# Mutating an antibody Fv against an Actinoplanes DUF1508 protein

The binder covers an exposed β-strand of the target, the turn that follows it, and several nearby arginine and nonpolar side chains. The target is a DUF1508 domain-containing protein from Actinoplanes, and the binder is an antibody Fv. All structures and binding outcomes here are computed predictions, not measurements.

Target sequence: MSAARFRVLQLQPGRVYWRLLAINNRDLGRAATAFPDVRSCRAAVVWLQEHAAQLSVLTVRTGPTSWGWRIVADGPAVAVASRQYQRRIQAEQAAAIVLALIPGAEPLADDGVLAI

Starting Fv: VH: QVQLVESGGGVVRPGRSLRLSCAASGFTFSKYDMNWVRQAPGKGLEWVAYISDDGSRKYYRDSVKGRFTISRDDSKNTLYLQMNSLRTEDTAVYYCARYEPVGKLSELIIPAMGVWGLGTTVTVSS VL: DIVMTQSPLSLSVTPGEPASISCRSSQSELNSDIEKTVDWYLQKPGHSPQLLIYLTSKRASGVPDRFSGSGSGTEYTLKISRVEAEDVGVYYCMQSGEDSVTFGQGTKLEIK

This is the structural model for those sequences.
Amino acid sequence: MSAARFRVLQLQPGRVYWRLLAINNRDLGRAATAFPDVRSCRAAVVWLQEHAAQLSVLTVRTGPTSWGWRIVADGPAVAVASRQYQRRIQAEQAAAIVLALIPGAEPLADDGVLAI
Amino acid sequence: QVQLVESGGGVVRPGRSLRLSCAASGFTFSKYDMNWVRQAPGKGLEWVAYISDDGSRKYYRDSVKGRFTISRDDSKNTLYLQMNSLRTEDTAVYYCARYEPVGKLSELIIPAMGVWGLGTTVTVSS
Amino acid sequence: DIVMTQSPLSLSVTPGEPASISCRSSQSELNSDIEKTVDWYLQKPGHSPQLLIYLTSKRASGVPDRFSGSGSGTEYTLKISRVEAEDVGVYYCMQSGEDSVTFGQGTKLEIK
Repeated sequence: MSAARFRVLQLQPGRVYWRLLAINNRDLGRAATAFPDVRSCRAAVVWLQEHAAQLSVLTVRTGPTSWGWRIVADGPAVAVASRQYQRRIQAEQAAAIVLALIPGAEPLADDGVLAI
Repeated sequence: QVQLVESGGGVVRPGRSLRLSCAASGFTFSKYDMNWVRQAPGKGLEWVAYISDDGSRKYYRDSVKGRFTISRDDSKNTLYLQMNSLRTEDTAVYYCARYEPVGKLSELIIPAMGVWGLGTTVTVSS
Repeated sequence: DIVMTQSPLSLSVTPGEPASISCRSSQSELNSDIEKTVDWYLQKPGHSPQLLIYLTSKRASGVPDRFSGSGSGTEYTLKISRVEAEDVGVYYCMQSGEDSVTFGQGTKLEIK
């Protein structure tokens, strides 16, 4: 039984995001920026899964009474909350769950298409 | 007010060229991906070309590749479509359309063509 | 190469009655990891197209709540719960690929 899975959302030509979905299709979190193609998006997910132990969580205010979270490496955020939370602790707990799910989530399929 | 206005359409013979322009106003043009979409008389909508906000990515429908070139001049808030080697099947009303911006952390994502121009007519006939 | 197939291509509806328009996306995309969504556009007679629905089910600003979108995978639906005279026009579904955009053929909605 898989706990979570990555999916690529095609937004417009040359712009895609990954999303992390729970088994019941709830949107747990998403890429912090768009990628130019599916290949680069897939590579970012692979990197994220391989480096999850080195990532940090930041909670951020998204409004007067709302909180979100970011997962960061040594620079800009790599993942962000897909929803807002009323209390900081809820955002923190949600991000901790996401970070714990990332290494074991179903990876994006290798498209297997190479020039051979 | 947000507005897109196309110009440069006309009647030309096959094999000739036209350059379409789309003047943008009321928004920060450089933040938006742009499209050309056409509609032949009595037919449906057909995507023609796409250009990213920074101009680094351009995509075309197969039937116009090598003949049409999309470009933008952000200093003039203008989108262009250079149409070479025109064919009768290129006869259509040509619309420019603005993709809404793909957001940052706190922005709403609306990945759709939210603003359209009025269209300019291109007729290619012998 | 995405092909979008709409049905019906023409629809006559009594005012106040519901309408439903289907859109089928081809399955030529490489894998199931790419989540597909559909936008819906309305072109009223003599006008430019206008956005109705984006991300399959979200209404654009100013669009009445009698319009709703749904679907996933290859099957998508636009519903109008009670058709009004102002709803006349041609409805298009649309889907973005990695390097292309594809519209359906259109569905002409008329009032009976």

HC and LC mark the binder's heavy and light chains, each numbered sequentially rather than by an antibody scheme. Residues without a chain label belong to the target. Each step is compared with the parent, the best design so far.

## Step 1: HC R57L

HC R57, in CDR-H2, hydrogen-bonds to the backbone of target G14 and touches G14 and P36, close to the like-charged R15. Leucine is predicted to be harmful, so the parent stays. The mutant cannot be placed reliably, but losing the long polar side chain may outweigh any relief from repulsion.

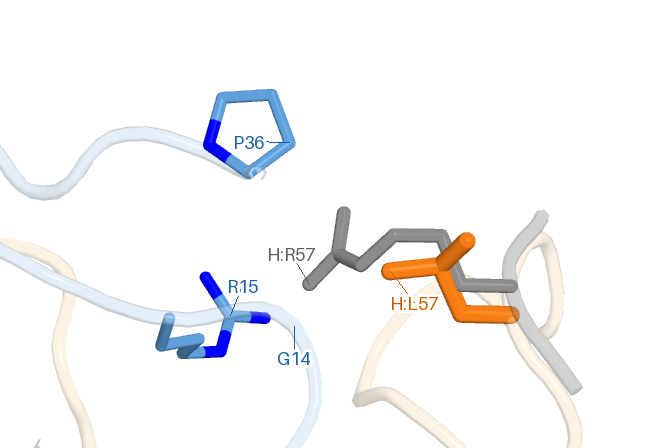
HC R57L, with the old side chain in gray, the new one in orange, and target G14, R15 and P36 in blue. Each close-up shows one of several predicted models, with close polar atoms joined by dashes; the text counts only contacts that most of the models share.

## Step 2: HC D33R/Y59V and LC E98G

HC D33 (CDR-H1) forms a salt bridge with target R15 and a hydrogen bond with Q12. HC Y59 (CDR-H2) rests against P13, and LC E98 (CDR-L3) bonds to G14 backbone to backbone. The predicted loss is large, and the mutations are dropped. No dependable arrangement emerges; arginine facing R15 is one plausible cause.

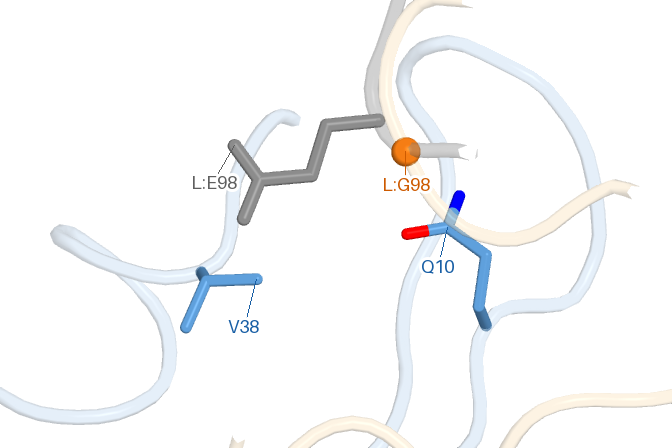
LC E98G near target Q10 and V38, with the variant laid onto the parent's pose.

## Step 3: HC D33R/Y99Q/P111L

HC D33 pairs with target R15, while in CDR-H3, HC Y99 contacts Q12 and P13 and HC P111 contacts L11. This variant is predicted to bind far more weakly and is discarded. Its contacts are uncertain. The charge reversal is again suspect, though losing the aromatic ring could also matter.

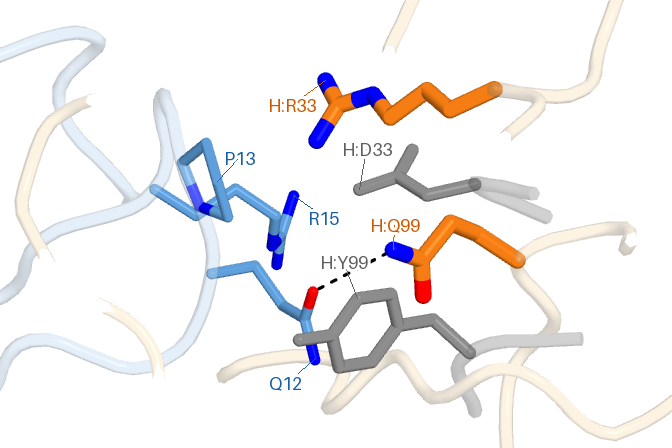
HC D33R/Y99Q with target Q12, P13 and R15.

## Step 4: LC G97L

LC G97, in CDR-L3, hydrogen-bonds to target Q10 through its backbone. Leucine is predicted to be harmless but no better, so the parent stands. The bond survives and the side chain finds no new partner, which probably explains the tie.

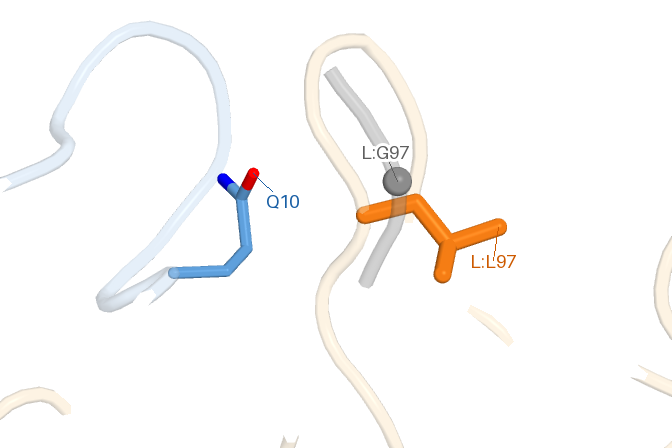
LC G97L beside target Q10.

## Step 5: HC Y50F/V102Y and LC S96T

HC Y50 (CDR-H2) touches target P13 and hydrogen-bonds to its backbone. HC V102 (CDR-H3) contacts L11, and LC S96 (CDR-L3) contacts Q12. The predicted effect is neutral, and the parent is kept.

HC F50 loses the hydrogen bond but touches Q12, HC Y102 reaches Y17, and LC T96 bonds to the L11 backbone. HC R57 lets go of G14, so gains and losses may cancel.

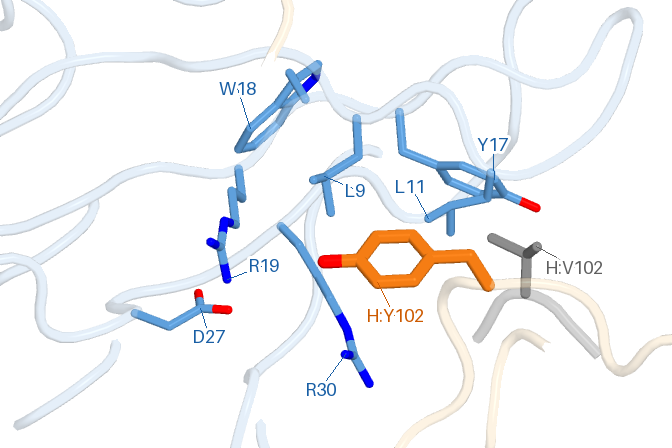
HC V102Y among target residues including L11, Y17 and R19, with the parent laid onto the new pose.

## Step 6: HC Y59L and LC E35Y

HC Y59 lies against target P13. LC E35, in CDR-L1, pairs with the V8 backbone, touches L9 and forms a salt bridge with R19. The mutations are predicted to destabilize the complex greatly and are rejected. There is no trustworthy pose, but tyrosine cannot supply the charge that suits R19, and the lost HC ring may add to the cost.

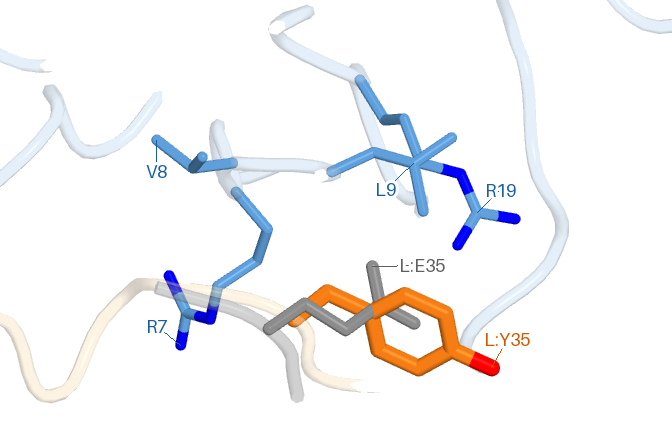
LC E35Y with target R7, V8, L9 and R19.

## Step 7: HC D33L/Y50N/Y59Q

These residues surround the target's turn: HC D33 engages Q12 and R15, and both tyrosines contact P13. The predicted effect is negative, leaving the parent in place. The new geometry is unresolved; removing an acid and both rings plausibly leaves the turn poorly held.

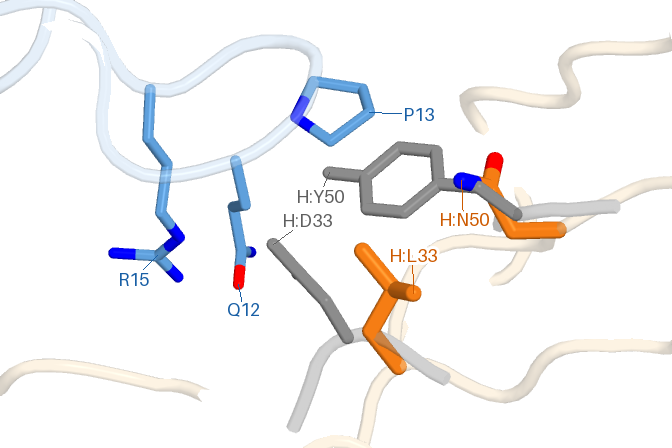
HC D33L/Y50N with target Q12, P13 and R15.

## Step 8: LC L30K

LC L30, in CDR-L1, has no consistent contact with the target. Predicted binding is essentially unchanged, and the mutation is not kept. Lysine only grazes G112, suggesting a peripheral position. Elsewhere, LC S32 gains a hydrogen bond to R7 while HC R57 loses its bond to G14.

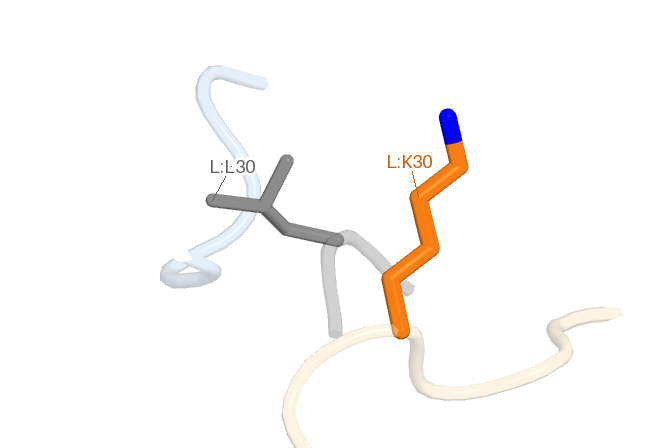
LC L30K, with the parent laid onto the new pose and no target residue near enough to draw.

## Step 9: LC D33Y

LC D33, in CDR-L1, pairs with the backbone of target V8, touches L108 and A109, and hydrogen-bonds to the A109 backbone. Tyrosine is predicted to be helpful, and this variant becomes the parent. It gives up the A109 bond, keeps the other contacts and also leans on V8. An aromatic ring probably suits this nonpolar patch better than a carboxylate.

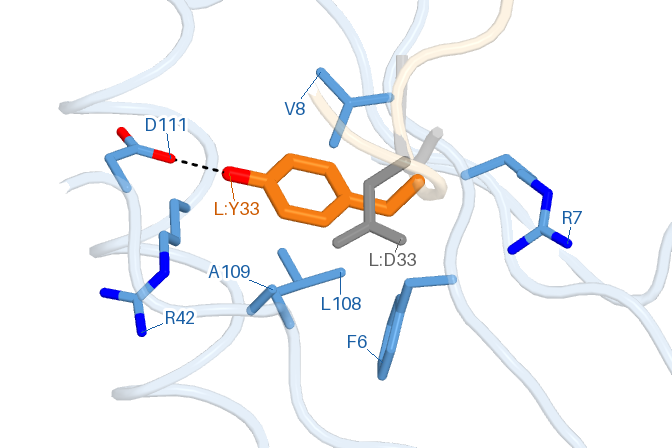
LC D33Y among target residues including V8, R42, L108 and A109.

## Step 10: HC Y59F and LC E35G

HC Y59 contacts target P13, while LC E35 lies along V8 and L9 and pairs with R19. The result is a large predicted loss, so the parent is retained. The variant has no reliable placement. Since phenylalanine preserves the ring, suspicion falls on the missing salt bridge and glycine's flexibility, although neither mutation is tested alone.

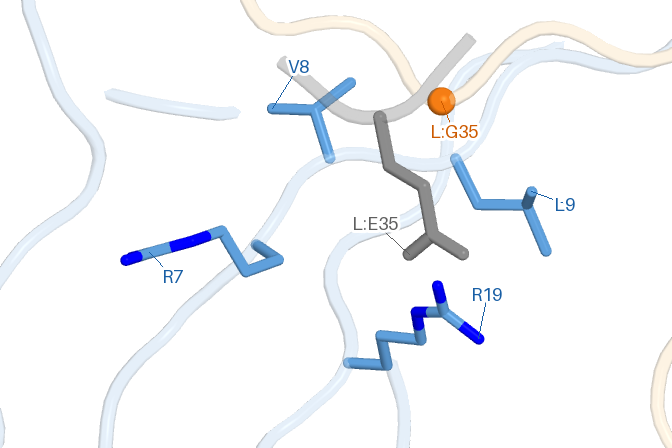
LC E35G with target R7, V8, L9 and R19.

## Step 11: LC K36Y/V101S

LC K36 (CDR-L1) only brushes target Q10, and LC V101 (CDR-L3) sits against P13. The variant is predicted to bind more tightly and is carried forward.

LC Y36 now rests on Q10, whereas LC S101 hardly reaches P13. LC E35 gains a backbone bond with Q10, and HC R57 a salt bridge with D37. Longer pairing along the target strand may explain the gain, but the credit cannot be divided.

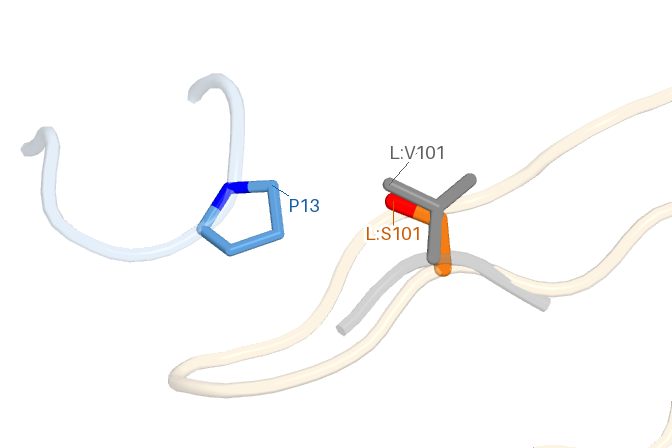
LC V101S beside target P13.

## Step 12: HC E107G and LC I34V/E98P

HC E107 (CDR-H3) makes only glancing contacts, including target R30 and R83. LC I34 (CDR-L1) skims V8, Q10 and V38, and LC E98 bonds to the G14 backbone. The predicted effect is positive, and all three mutations join the parent.

LC V34 settles against V38, LC P98 keeps the G14 bond, and LC Y33 gains contact with V8 and a bond to A109. HC G107 remains marginal. Smaller side chains may ease the fit while proline stiffens its loop.

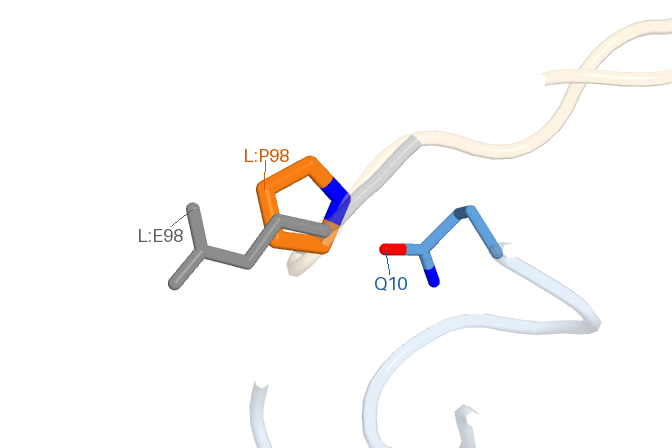
LC E98P near target Q10.

## Step 13: LC Y33D/G97P

LC Y33 covers target V8, L108 and A109, and the LC G97 backbone bonds to Q10. The pair is predicted to be very harmful and is dropped. LC D33 keeps its hydrogen bonds but lies closely against L108 alone, while LC P97 loses the Q10 bond. Reversing step 9 probably costs something, and proline may also distort CDR-L3.

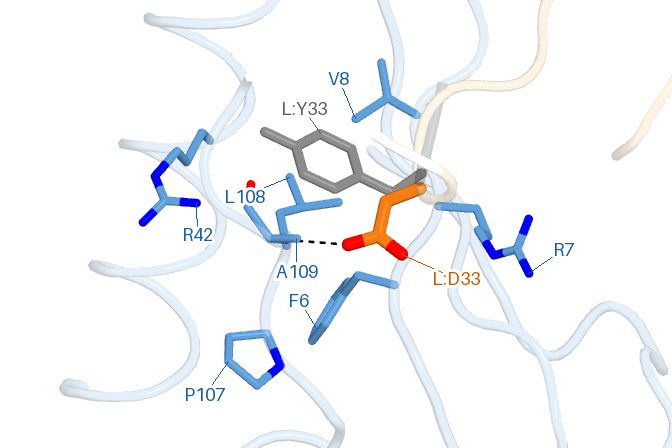
LC Y33D among target residues including V8, L108 and A109.

## Step 14: HC P111E and LC D99N

HC P111 contacts target L11, and LC D99 (CDR-L3) only grazes P13. The mutations are predicted to stabilize the complex, giving a new parent.

HC E111 hydrogen-bonds to Q12 and forms a salt bridge with R15, while HC D33 loses both those interactions and HC D53 loses its own bridge to R15. HC L105 and HC S106 gain contact with L9 and R19, respectively. LC N99 stays marginal, so better seating of CDR-H3 is the likelier explanation, though it is not isolated.

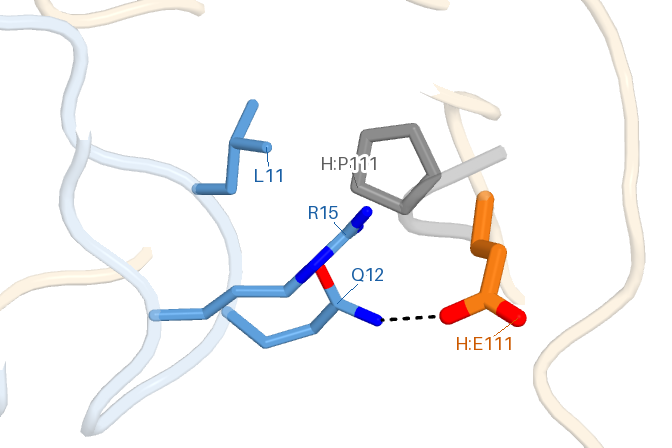
HC P111E with target L11, Q12 and R15.

## Step 15: LC Y33K

LC Y33 lies over target V8, L108 and A109. Lysine brings a predicted loss, so tyrosine stays. LC K33 keeps the V8 backbone pairing and gains a salt bridge with E106, but it sits near the positive R7. Repulsion and poorer coverage of V8 and A109 likely outweigh the new bridge.

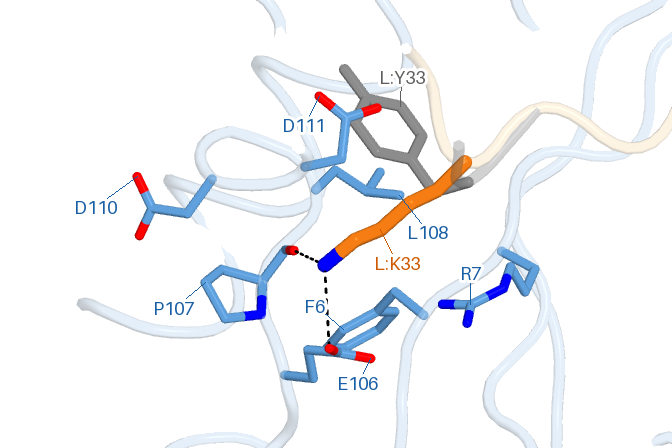
LC Y33K among target residues including R7, E106, P107 and L108.

## Step 16: HC E111T and LC G97Q

HC E111 engages target Q12 and R15, and LC G97 bonds to Q10. The variant is predicted to bind more weakly and is not adopted. HC T111 keeps the Q12 bond but lacks the salt bridge, LC Q97 loses the Q10 bond, and HC S106 releases R19. Either mutation could be responsible, although step 4 argues against bulk alone at LC position 97.

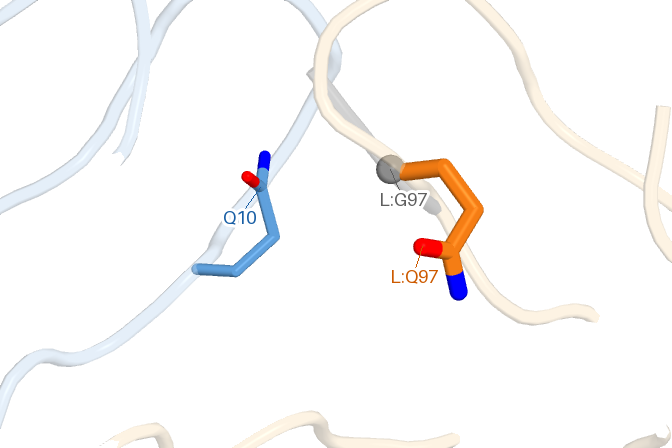
LC G97Q beside target Q10.

## The resulting design

The best design comes from step 14 and carries HC E107G/P111E and LC D33Y/I34V/K36Y/E98P/D99N/V101S. It is predicted to bind far more tightly than the starting Fv, with a confidently modelled interface.

Final Fv: VH: QVQLVESGGGVVRPGRSLRLSCAASGFTFSKYDMNWVRQAPGKGLEWVAYISDDGSRKYYRDSVKGRFTISRDDSKNTLYLQMNSLRTEDTAVYYCARYEPVGKLSGLIIEAMGVWGLGTTVTVSS VL: DIVMTQSPLSLSVTPGEPASISCRSSQSELNSYVEYTVDWYLQKPGHSPQLLIYLTSKRASGVPDRFSGSGSGTEYTLKISRVEAEDVGVYYCMQSGPNSSTFGQGTKLEIK

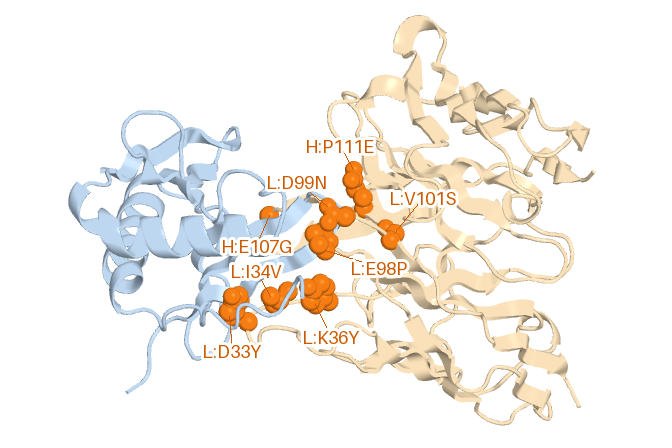
The final complex, with the target in pale blue, the binder in pale orange, and side chains that differ from the start as orange spheres.

## What this target wants from a binder

The predictions favor backbone pairing along the target's strand and turn: LC Y33 and LC E35 with V8, LC E35 with Q10, and LC P98 with G14. The clearest side-chain preference is tyrosine at LC position 33, over V8, L108 and A109, where both aspartate and lysine fare worse.

They also favor acids facing the target's arginines, with LC E35 at R19 and HC E111 at R15, although this evidence comes from combined mutations. Aromatic rings line Q10 and the stretch from Q12 to G14, supplied by LC Y36, HC Y50, HC Y59 and HC Y99. The nonpolar HC L105, HC L108 and HC I110 cover L9, Y17 and L11, respectively.

The predictions argue against leucine in place of HC R57. They also disfavor combinations that remove the acid from LC E35 or HC D33, or that break the backbone bond between LC position 97 and target Q10.